Researcher: The target is a DUF4189 domain-containing protein from Myxococcaceae: MNSRRSLVIATLMVATNPALAASAVAMADDMTYGYSYNQPTQEAAERAALKSCQRRTRRACQVHVSCDGPGFGSISFSRKAGGHTRALGASCGASSIEDAYVSAVQKCNSSGAGSCGWPRIGWNDRFGETAENAEEGSR

The starting minibinder is: MKIEEALPEIKKLLEKRKEIPFFKNIDDPNVIAVGQYKNYMVFLRKDGSLKVYDAKGNLAYHVTPNPEKETYTVTQYDKNGKELARKELKKV

This is the structural model for those sequences.
Amino acid sequence: MNSRRSLVIATLMVATNPALAASAVAMADDMTYGYSYNQPTQEAAERAALKSCQRRTRRACQVHVSCDGPGFGSISFSRKAGGHTRALGASCGASSIEDAYVSAVQKCNSSGAGSCGWPRIGWNDRFGETAENAEEGSR
Amino acid sequence: MKIEEALPEIKKLLEKRKEIPFFKNIDDPNVIAVGQYKNYMVFLRKDGSLKVYDAKGNLAYHVTPNPEKETYTVTQYDKNGKELARKELKKV
């Protein structure tokens, strides 16, 4: 007994191909953020980034950037005197870590709020299973 | 700023590159390390060169070793990534 649904199961062998490399960054207006990388789908990356962000603030988190496919990502943010963060820039899907860092810094600086720090957060959305995920990207 | 005015800072960067704080290992086939020097971000590349970005995120300098001459080639770029000037810098 081999139904058309079984043929769909056979095509699921294709679904065991390299994992999709998706990443996302979510943030709230208080500059709380969460991120995810090396996720199987863009939706999974967004959910993980939102959950990570939402655990750390009562303000509504929104997806800030979201990418499907391999690439590099980064986060930069500006801190002002007194610890008030006024701006955040994030990138994903870049062809190199240089481009990711530069894009994140440029996006952060576009706020005009002051010098953004060079990123300390960078990742590679690699195919495969070894990338560290944000605390919330387990699924 | 003219490239001649930048050369003393490039020399200092080359002398202090061992002191640049390392970021986490980045799985990029072209990059060994990333660090910050003053307001510059410095990428130490696997080909032995440095790419130096300013605080706005523009590539400002590319520093390439010439081991047979014991010099470095310093290339300066405008904000659009076009070469503005090029100078050789004696071993630091």

Modeller: Every structure and binding effect here is computed rather than measured.

Researcher: If we change the binder's Q to Y at position 36, Y to I at 40 and A to E at 55, do we lose affinity?

Modeller: Yes, predicted affinity falls. Binder A55 makes a backbone hydrogen bond to target N109, whereas E55 only grazes that area. Positions 36 and 40 meet target W118 much as before, so the missing bond may be the cost.

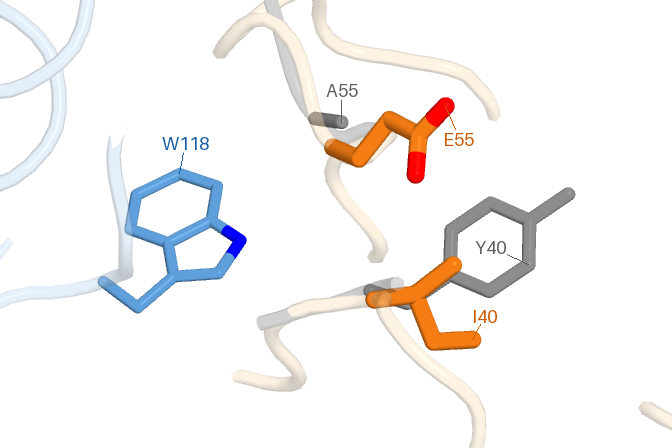
A to E at position 55 and Y to I at 40, with old side chains gray, new ones orange and target W118 blue. The close-ups each come from a single predicted structure, whose polar contacts are dashed; some don't hold up in repeat predictions, and the text doesn't count them.

Researcher: Summarise the binding consequence of F to L at position 23, I to K at 26 and F to L at 43.

Modeller: Reduced binding is predicted, and the binder shifts. Positions 26 and 43 both let go of target I97, 43 also loses target Y101, and 23 loosens from target R120. Less hydrophobic packing is a plausible cause.

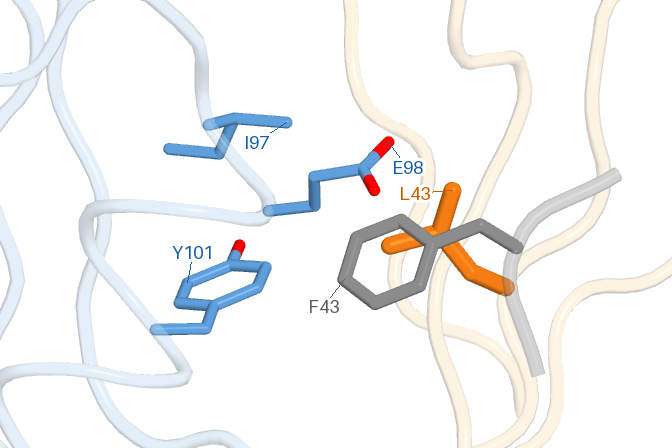
F to L at position 43, beside target I97, E98 and Y101.

Researcher: How does a mutant with F to M at position 23, K to H at 51 and Y to E at 53 rank against the parent sequence?

Modeller: Far below it, with no reliable complex predicted. In the parent sequence, K51 forms a salt bridge and Y53 a hydrogen bond with target E98. Replacing both, one with an acid, probably suits that negative charge poorly.

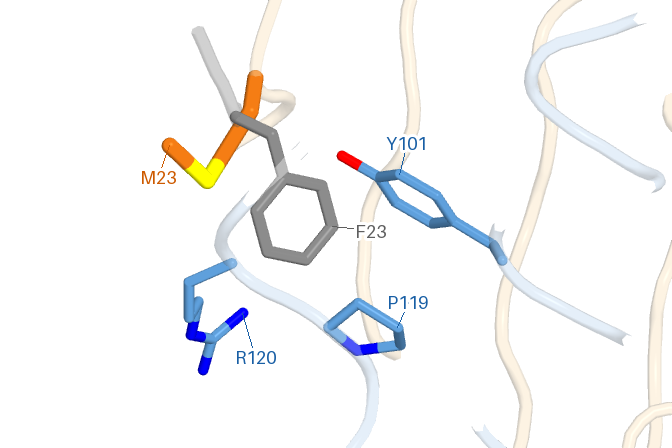
F to M at position 23, overlaid on the parent pose near target Y101, P119 and R120.

Researcher: Does changing D to S at position 27, D to R at 28, D to M at 54 and K to R at 56 reduce binding?

Modeller: Yes, predicted binding drops sharply, and the binder's placement becomes uncertain. Binder D27 normally pairs with target R126, while D28 hydrogen-bonds to the backbone of target I97. Losing these anchors may explain it.

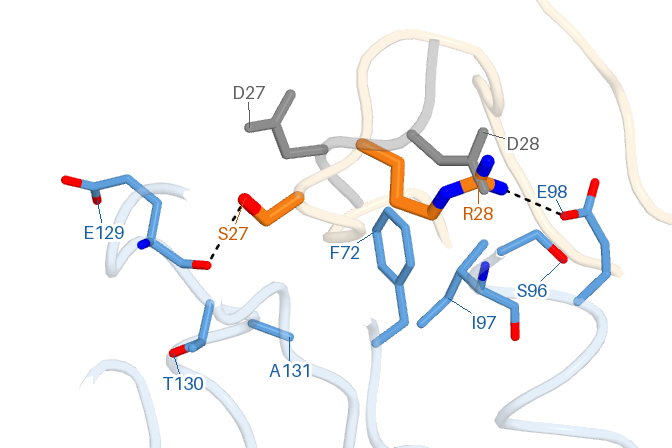
D to R at position 28 and D to S at 27, with target F72, I97 and E98.

Researcher: True or false: F to N at position 23, D to N at 27, D to H at 28 and R to H at 45 would boost affinity.

Modeller: False; predicted affinity goes far down, with no dependable pose. The mutant gives up the charges behind two salt bridges, binder D27 to target R126 and binder R45 to target E98, which may contribute.

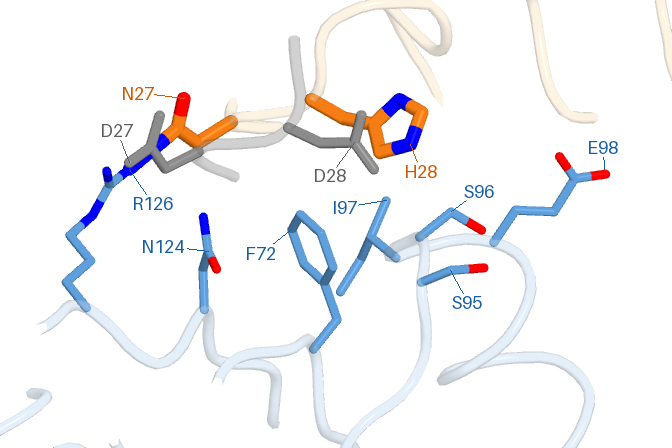
D to N at position 27 and D to H at 28, with target F72, I97 and R126.

Researcher: If we make D to L at position 27, N to Y at 39 and M to W at 41, do we lose affinity?

Modeller: Yes, predicted affinity falls steeply. Binder L27 gains packing but forfeits the salt bridge to target R126, Y39 loses a backbone hydrogen bond to target W118, and bulky W41 leaves target Y101 and P119. Binder Y53 also stops bonding to target E98. The new packing apparently cannot compensate.

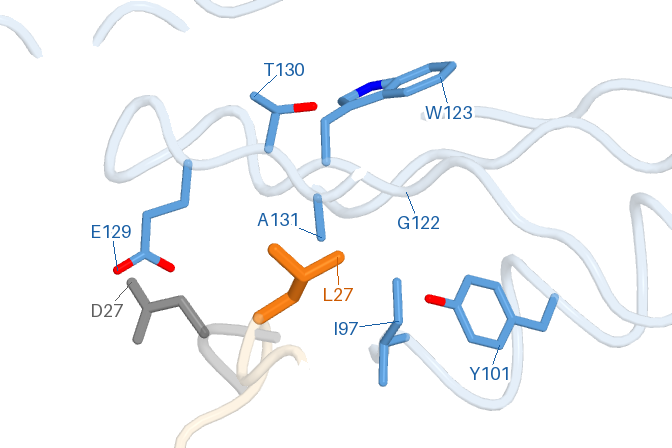
D to L at position 27, with target I97, G122 and W123.

Researcher: Summarise the effect of I to L at position 32, Q to E at 36 and A to D at 55.

Modeller: Enhanced binding is predicted, and this mutant becomes the parent sequence. Binder E36 stays against target W118 and adds a salt bridge to R120. Binder D55 keeps the backbone bond to target N109 and adds a hydrogen bond to S115, perhaps fitting where the longer glutamate did not. Binder N39 gains a bond to target R79, while L32 has no lasting contact. The polar additions probably help, though no substitution is isolated.

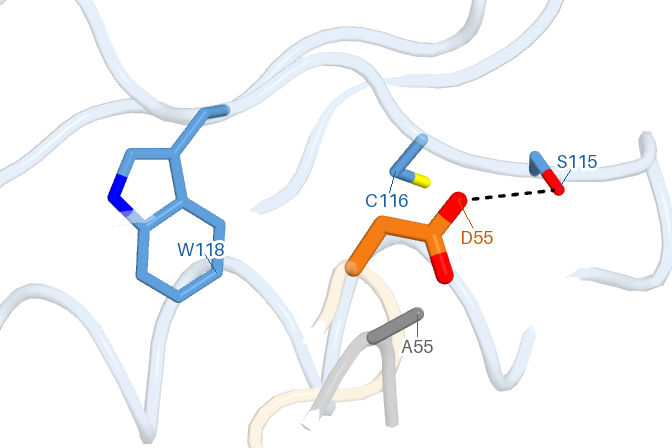
A to D at position 55, beside target S115, C116 and W118.

Researcher: Where do L to M at position 7, T to D at 64 and N to D at 80 place the binder?

Modeller: About level with the parent sequence in predicted binding, so they are not kept. None of these positions steadily touches the target, before or after.

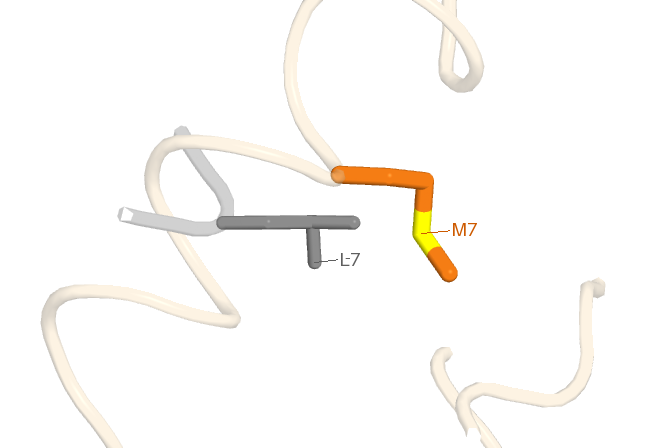
L to M at position 7, with no target residue near enough to draw.

Researcher: Does changing F to K at position 23, D to P at 27 and M to I at 41 reduce binding?

Modeller: Yes, predicted binding declines. Binder P27 finds new packing but, lacking a charge and a backbone NH, makes neither the salt bridge to target R126 nor the bond to N124. Binder K23 disengages and I41 meets target W118. The pose moves, bringing binder D28 near the likewise negative target E98, which may add repulsion.

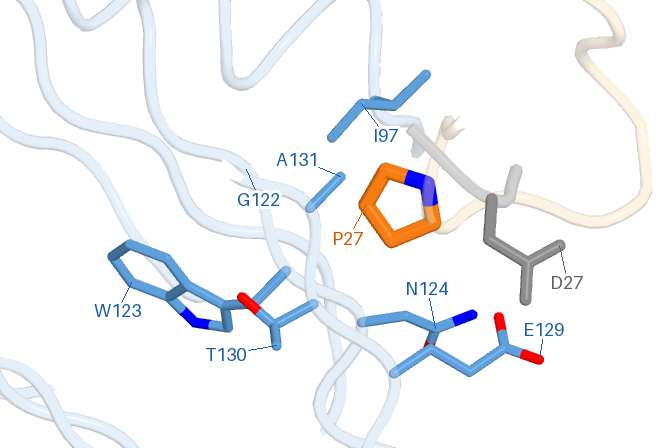
D to P at position 27, with the old binder overlaid on the new pose near target I97, W123 and N124.

Researcher: True or false: F to Y at position 23, D to S at 28 and E to L at 36 would raise affinity.

Modeller: False; predicted affinity goes down. Binder Y23 gains a hydrogen bond to the backbone of target R120, and S28 preserves the aspartate's contacts. But L36 cannot form the salt bridge to target R120, and binder N39 releases target R79, losses that may outweigh the gains.

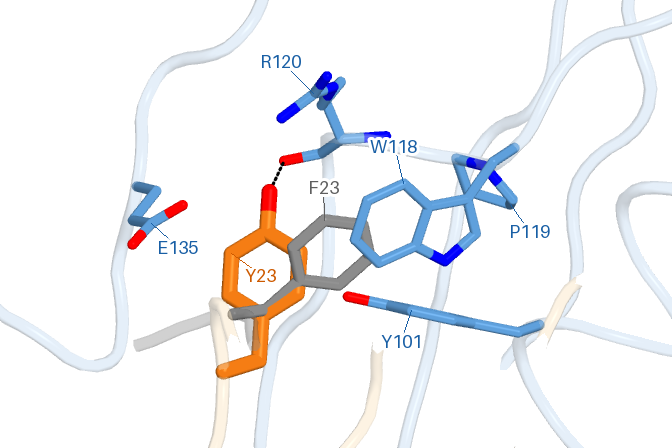
F to Y at position 23, with the old binder overlaid on the new pose near target Y101 and R120.

Researcher: Summarise the consequence of F to E at position 22, F to L at 23, A to G at 33 and N to D at 80.

Modeller: Stronger binding is predicted, and all four enter the parent sequence. Binder position 23 moves from target R120 to I97, a natural partner for leucine. Binder I26 gains packing against target W123 and takes over D27's backbone bond to target N124. The other three substitutions make no steady contact but might help the loop settle. L23 also appeared in a weaker mutant, so it cannot take sole credit.

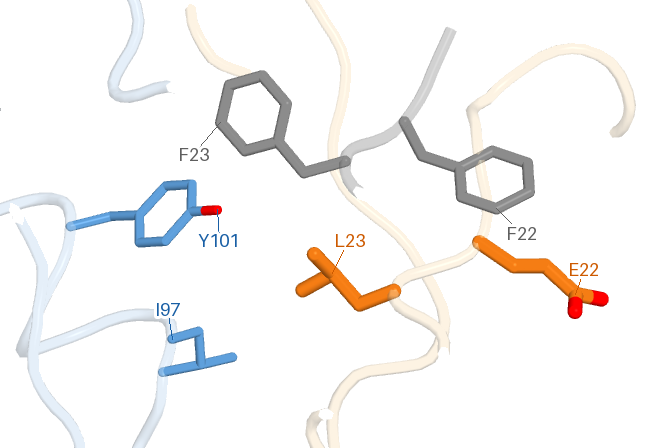
F to L at position 23 and F to E at 22, with the old binder overlaid on the new pose near target I97 and Y101.

Researcher: If we make I to L at position 26, E to R at 36 and V to A at 42, do we lose affinity?

Modeller: Yes, computed affinity falls. Binder L26 retains much of the isoleucine's hold. E36 only brushes target W118 in this parent sequence, but R36 brings a positive charge close to target R120, suggesting repulsion. The salt bridge from binder K51 to target E98 also disappears.

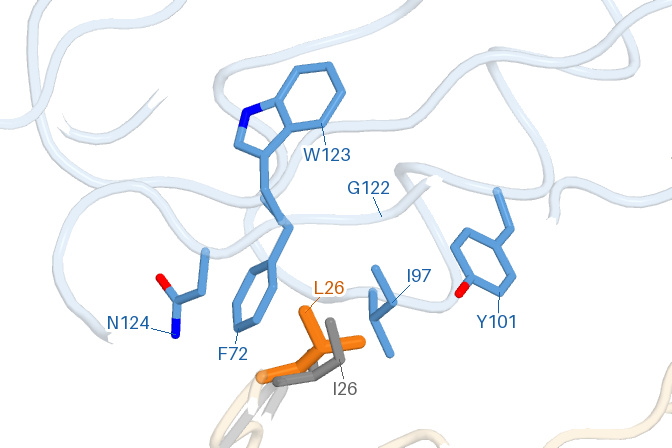
I to L at position 26, among target F72, I97, W123 and N124.

Researcher: How should we rank I to V at position 26, D to N at 28, Y to F at 53 and K to R at 56?

Modeller: Far below the parent sequence in predicted binding. These substitutions look conservative, yet three hydrogen bonds to the target vanish: from position 26 to N124, from 28 to the I97 backbone, and from 53 to E98. Binder F53 still packs but lacks the hydroxyl, suggesting that shape alone is insufficient.

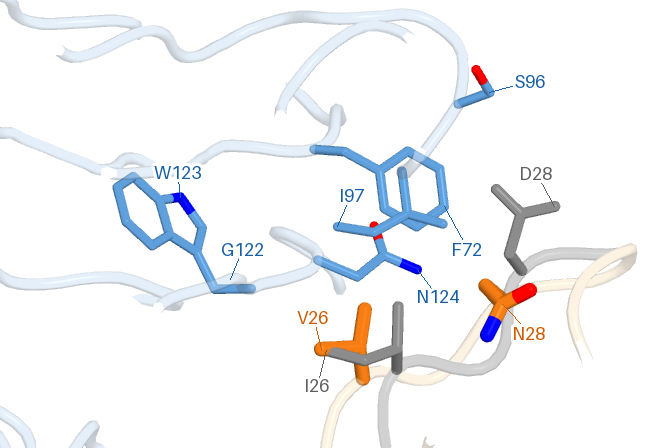
I to V at position 26 and D to N at 28, with target F72, I97 and N124.

Researcher: Does changing I to N at position 26, G to E at 35 and G to E at 57 weaken binding?

Modeller: Yes, greatly, by prediction. Polar N26 only skims target F72 and I97, where the binder's isoleucine packed, and binder Y53 loses its bond to target E98. Binder E57 adds contacts along the target helix, apparently too little to compensate.

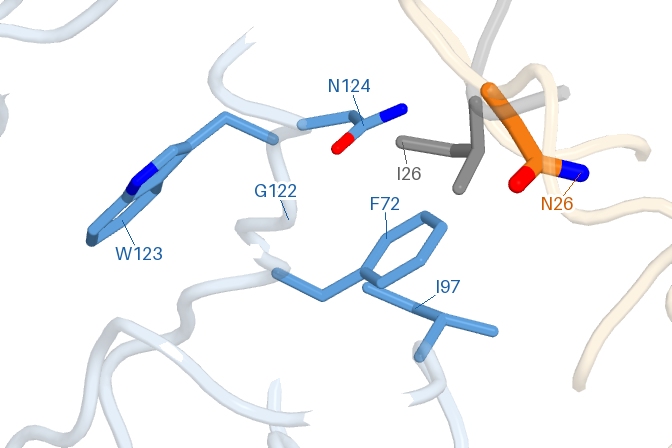
I to N at position 26, near target F72, I97 and W123.

Researcher: True or false: L to M at position 23, D to E at 28, Y to L at 53 and G to A at 57 would boost affinity.

Modeller: False; modelled affinity drops a long way. Binder M23 and E28 keep most earlier contacts. However, L53 loses the hydrogen bond to target E98, A57 trades its bond to target Q106 for packing, and D55 releases target N109. A looser polar grip on that helix may be responsible.

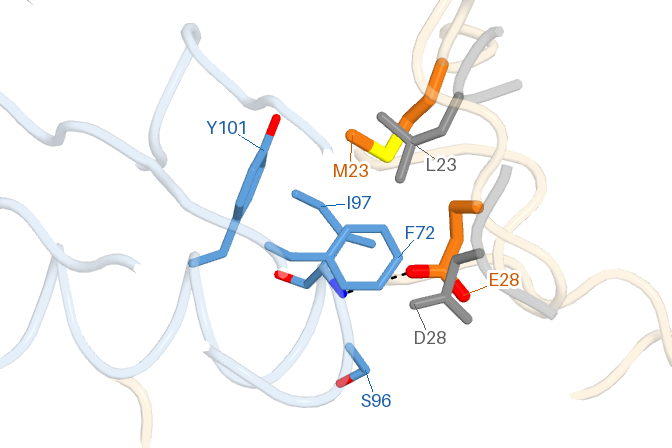
D to E at position 28 and L to M at 23, with target F72, I97 and Y101.

Researcher: If we make D to N at position 28, P to M at 29, G to V at 35 and F to S at 43, is affinity lost?

Modeller: Yes, the predicted loss is large. The binder repositions, with N28 detached and M29 lying against target F72 and I97 instead. Small S43 no longer reaches target Y101, and binder I26 loses its bond to target N124. The methionine seems a poor replacement for those anchors.

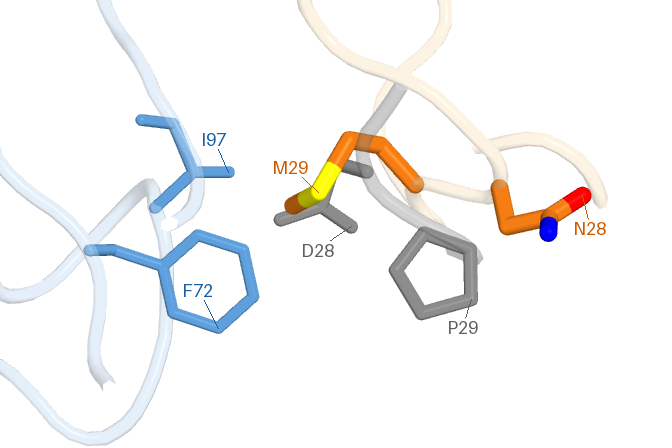
D to N at position 28 and P to M at 29, with the old binder overlaid on the new pose near target F72 and I97.

Researcher: Summarise the effect of L to M at position 23, E to L at 36, M to Y at 41 and K to L at 51.

Modeller: Much weaker binding is predicted. In an altered pose, binder Y41 lies along the target helix, leaving target W118 and P119, where flexible methionine fitted. Binder L51 touches target E98 but cannot pair with its charge. Either change could contribute.

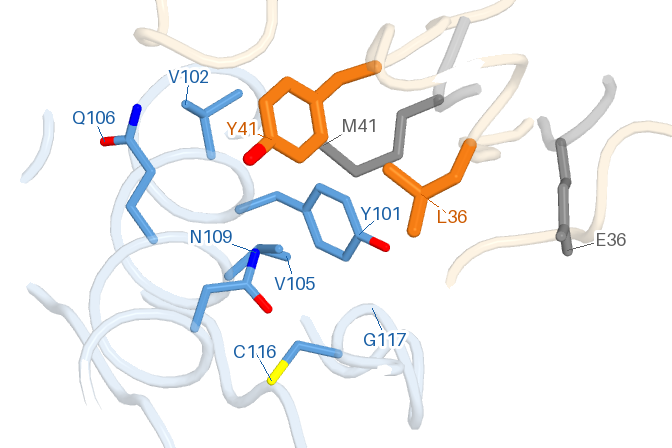
M to Y at position 41 and E to L at 36, with target Y101, V102, V105 and C116.

Researcher: How does a mutant with L to N at position 23, N to D at 25, F to Y at 43 and D to N at 55 rank?

Modeller: Far below the parent sequence, with no trustworthy complex predicted. Binder L23 lies against target I97 and F43 against target Y101, so added polarity may be unwelcome, but there are no reliable new contacts to explain the result.

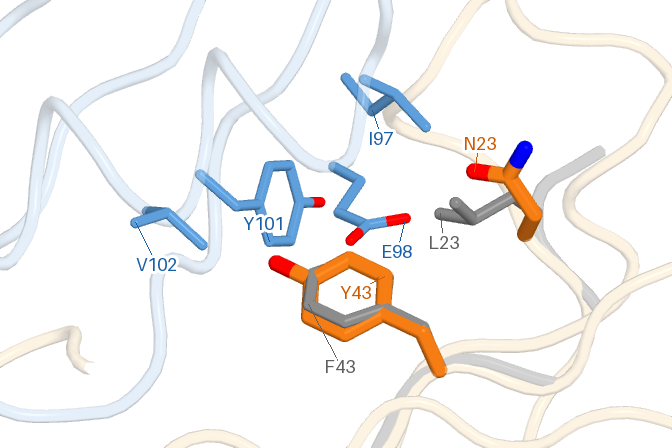
F to Y at position 43 and L to N at 23, overlaid on the parent pose near target I97, E98 and Y101.

Researcher: Which design is best overall?

Modeller: The one carrying F to E at position 22, F to L at 23, I to L at 32, A to G at 33, Q to E at 36, A to D at 55 and N to D at 80. It is predicted to bind far better than the start, with a confidently modelled interface.

Its sequence is: MKIEEALPEIKKLLEKRKEIPELKNIDDPNVLGVGEYKNYMVFLRKDGSLKVYDDKGNLAYHVTPNPEKETYTVTQYDKDGKELARKELKKV

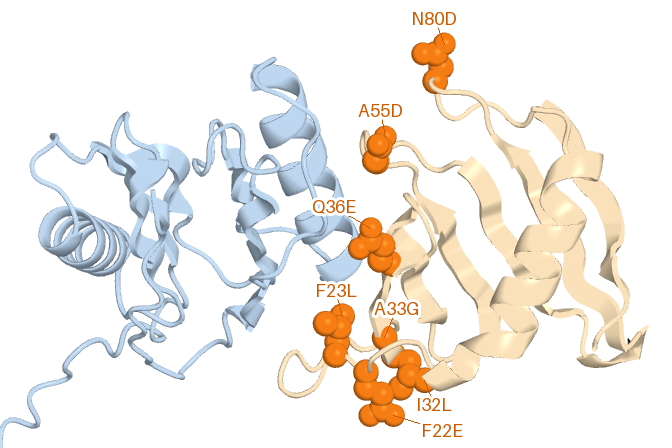
The final complex, with the target pale blue, the binder pale orange and side chains that differ from the start as orange spheres.

Researcher: What does this target want from a binder?

Modeller: The predictions favor aliphatic binder residues L23, I26 and V31 around target I97, and hydrophobic V34, M41 and F43 across target Y101, V102 and W118. Around that packing, they favor matched polar partners: binder R45, K51 and Y53 for target E98, binder D27 for target R126, and binder D28 for the target I97 backbone. Backbone hydrogen bonds from binder positions 26, 55 and 57 hold target N124, N109 and Q106, respectively.

Because substitutions come in groups, individual preferences are inferences. Still, the predictions argue against polar residues at binder position 26, large aromatics at 41, a positive charge at 36, replacing F43, and removing the charges at 27, 28 and 51 or the hydroxyl at 53.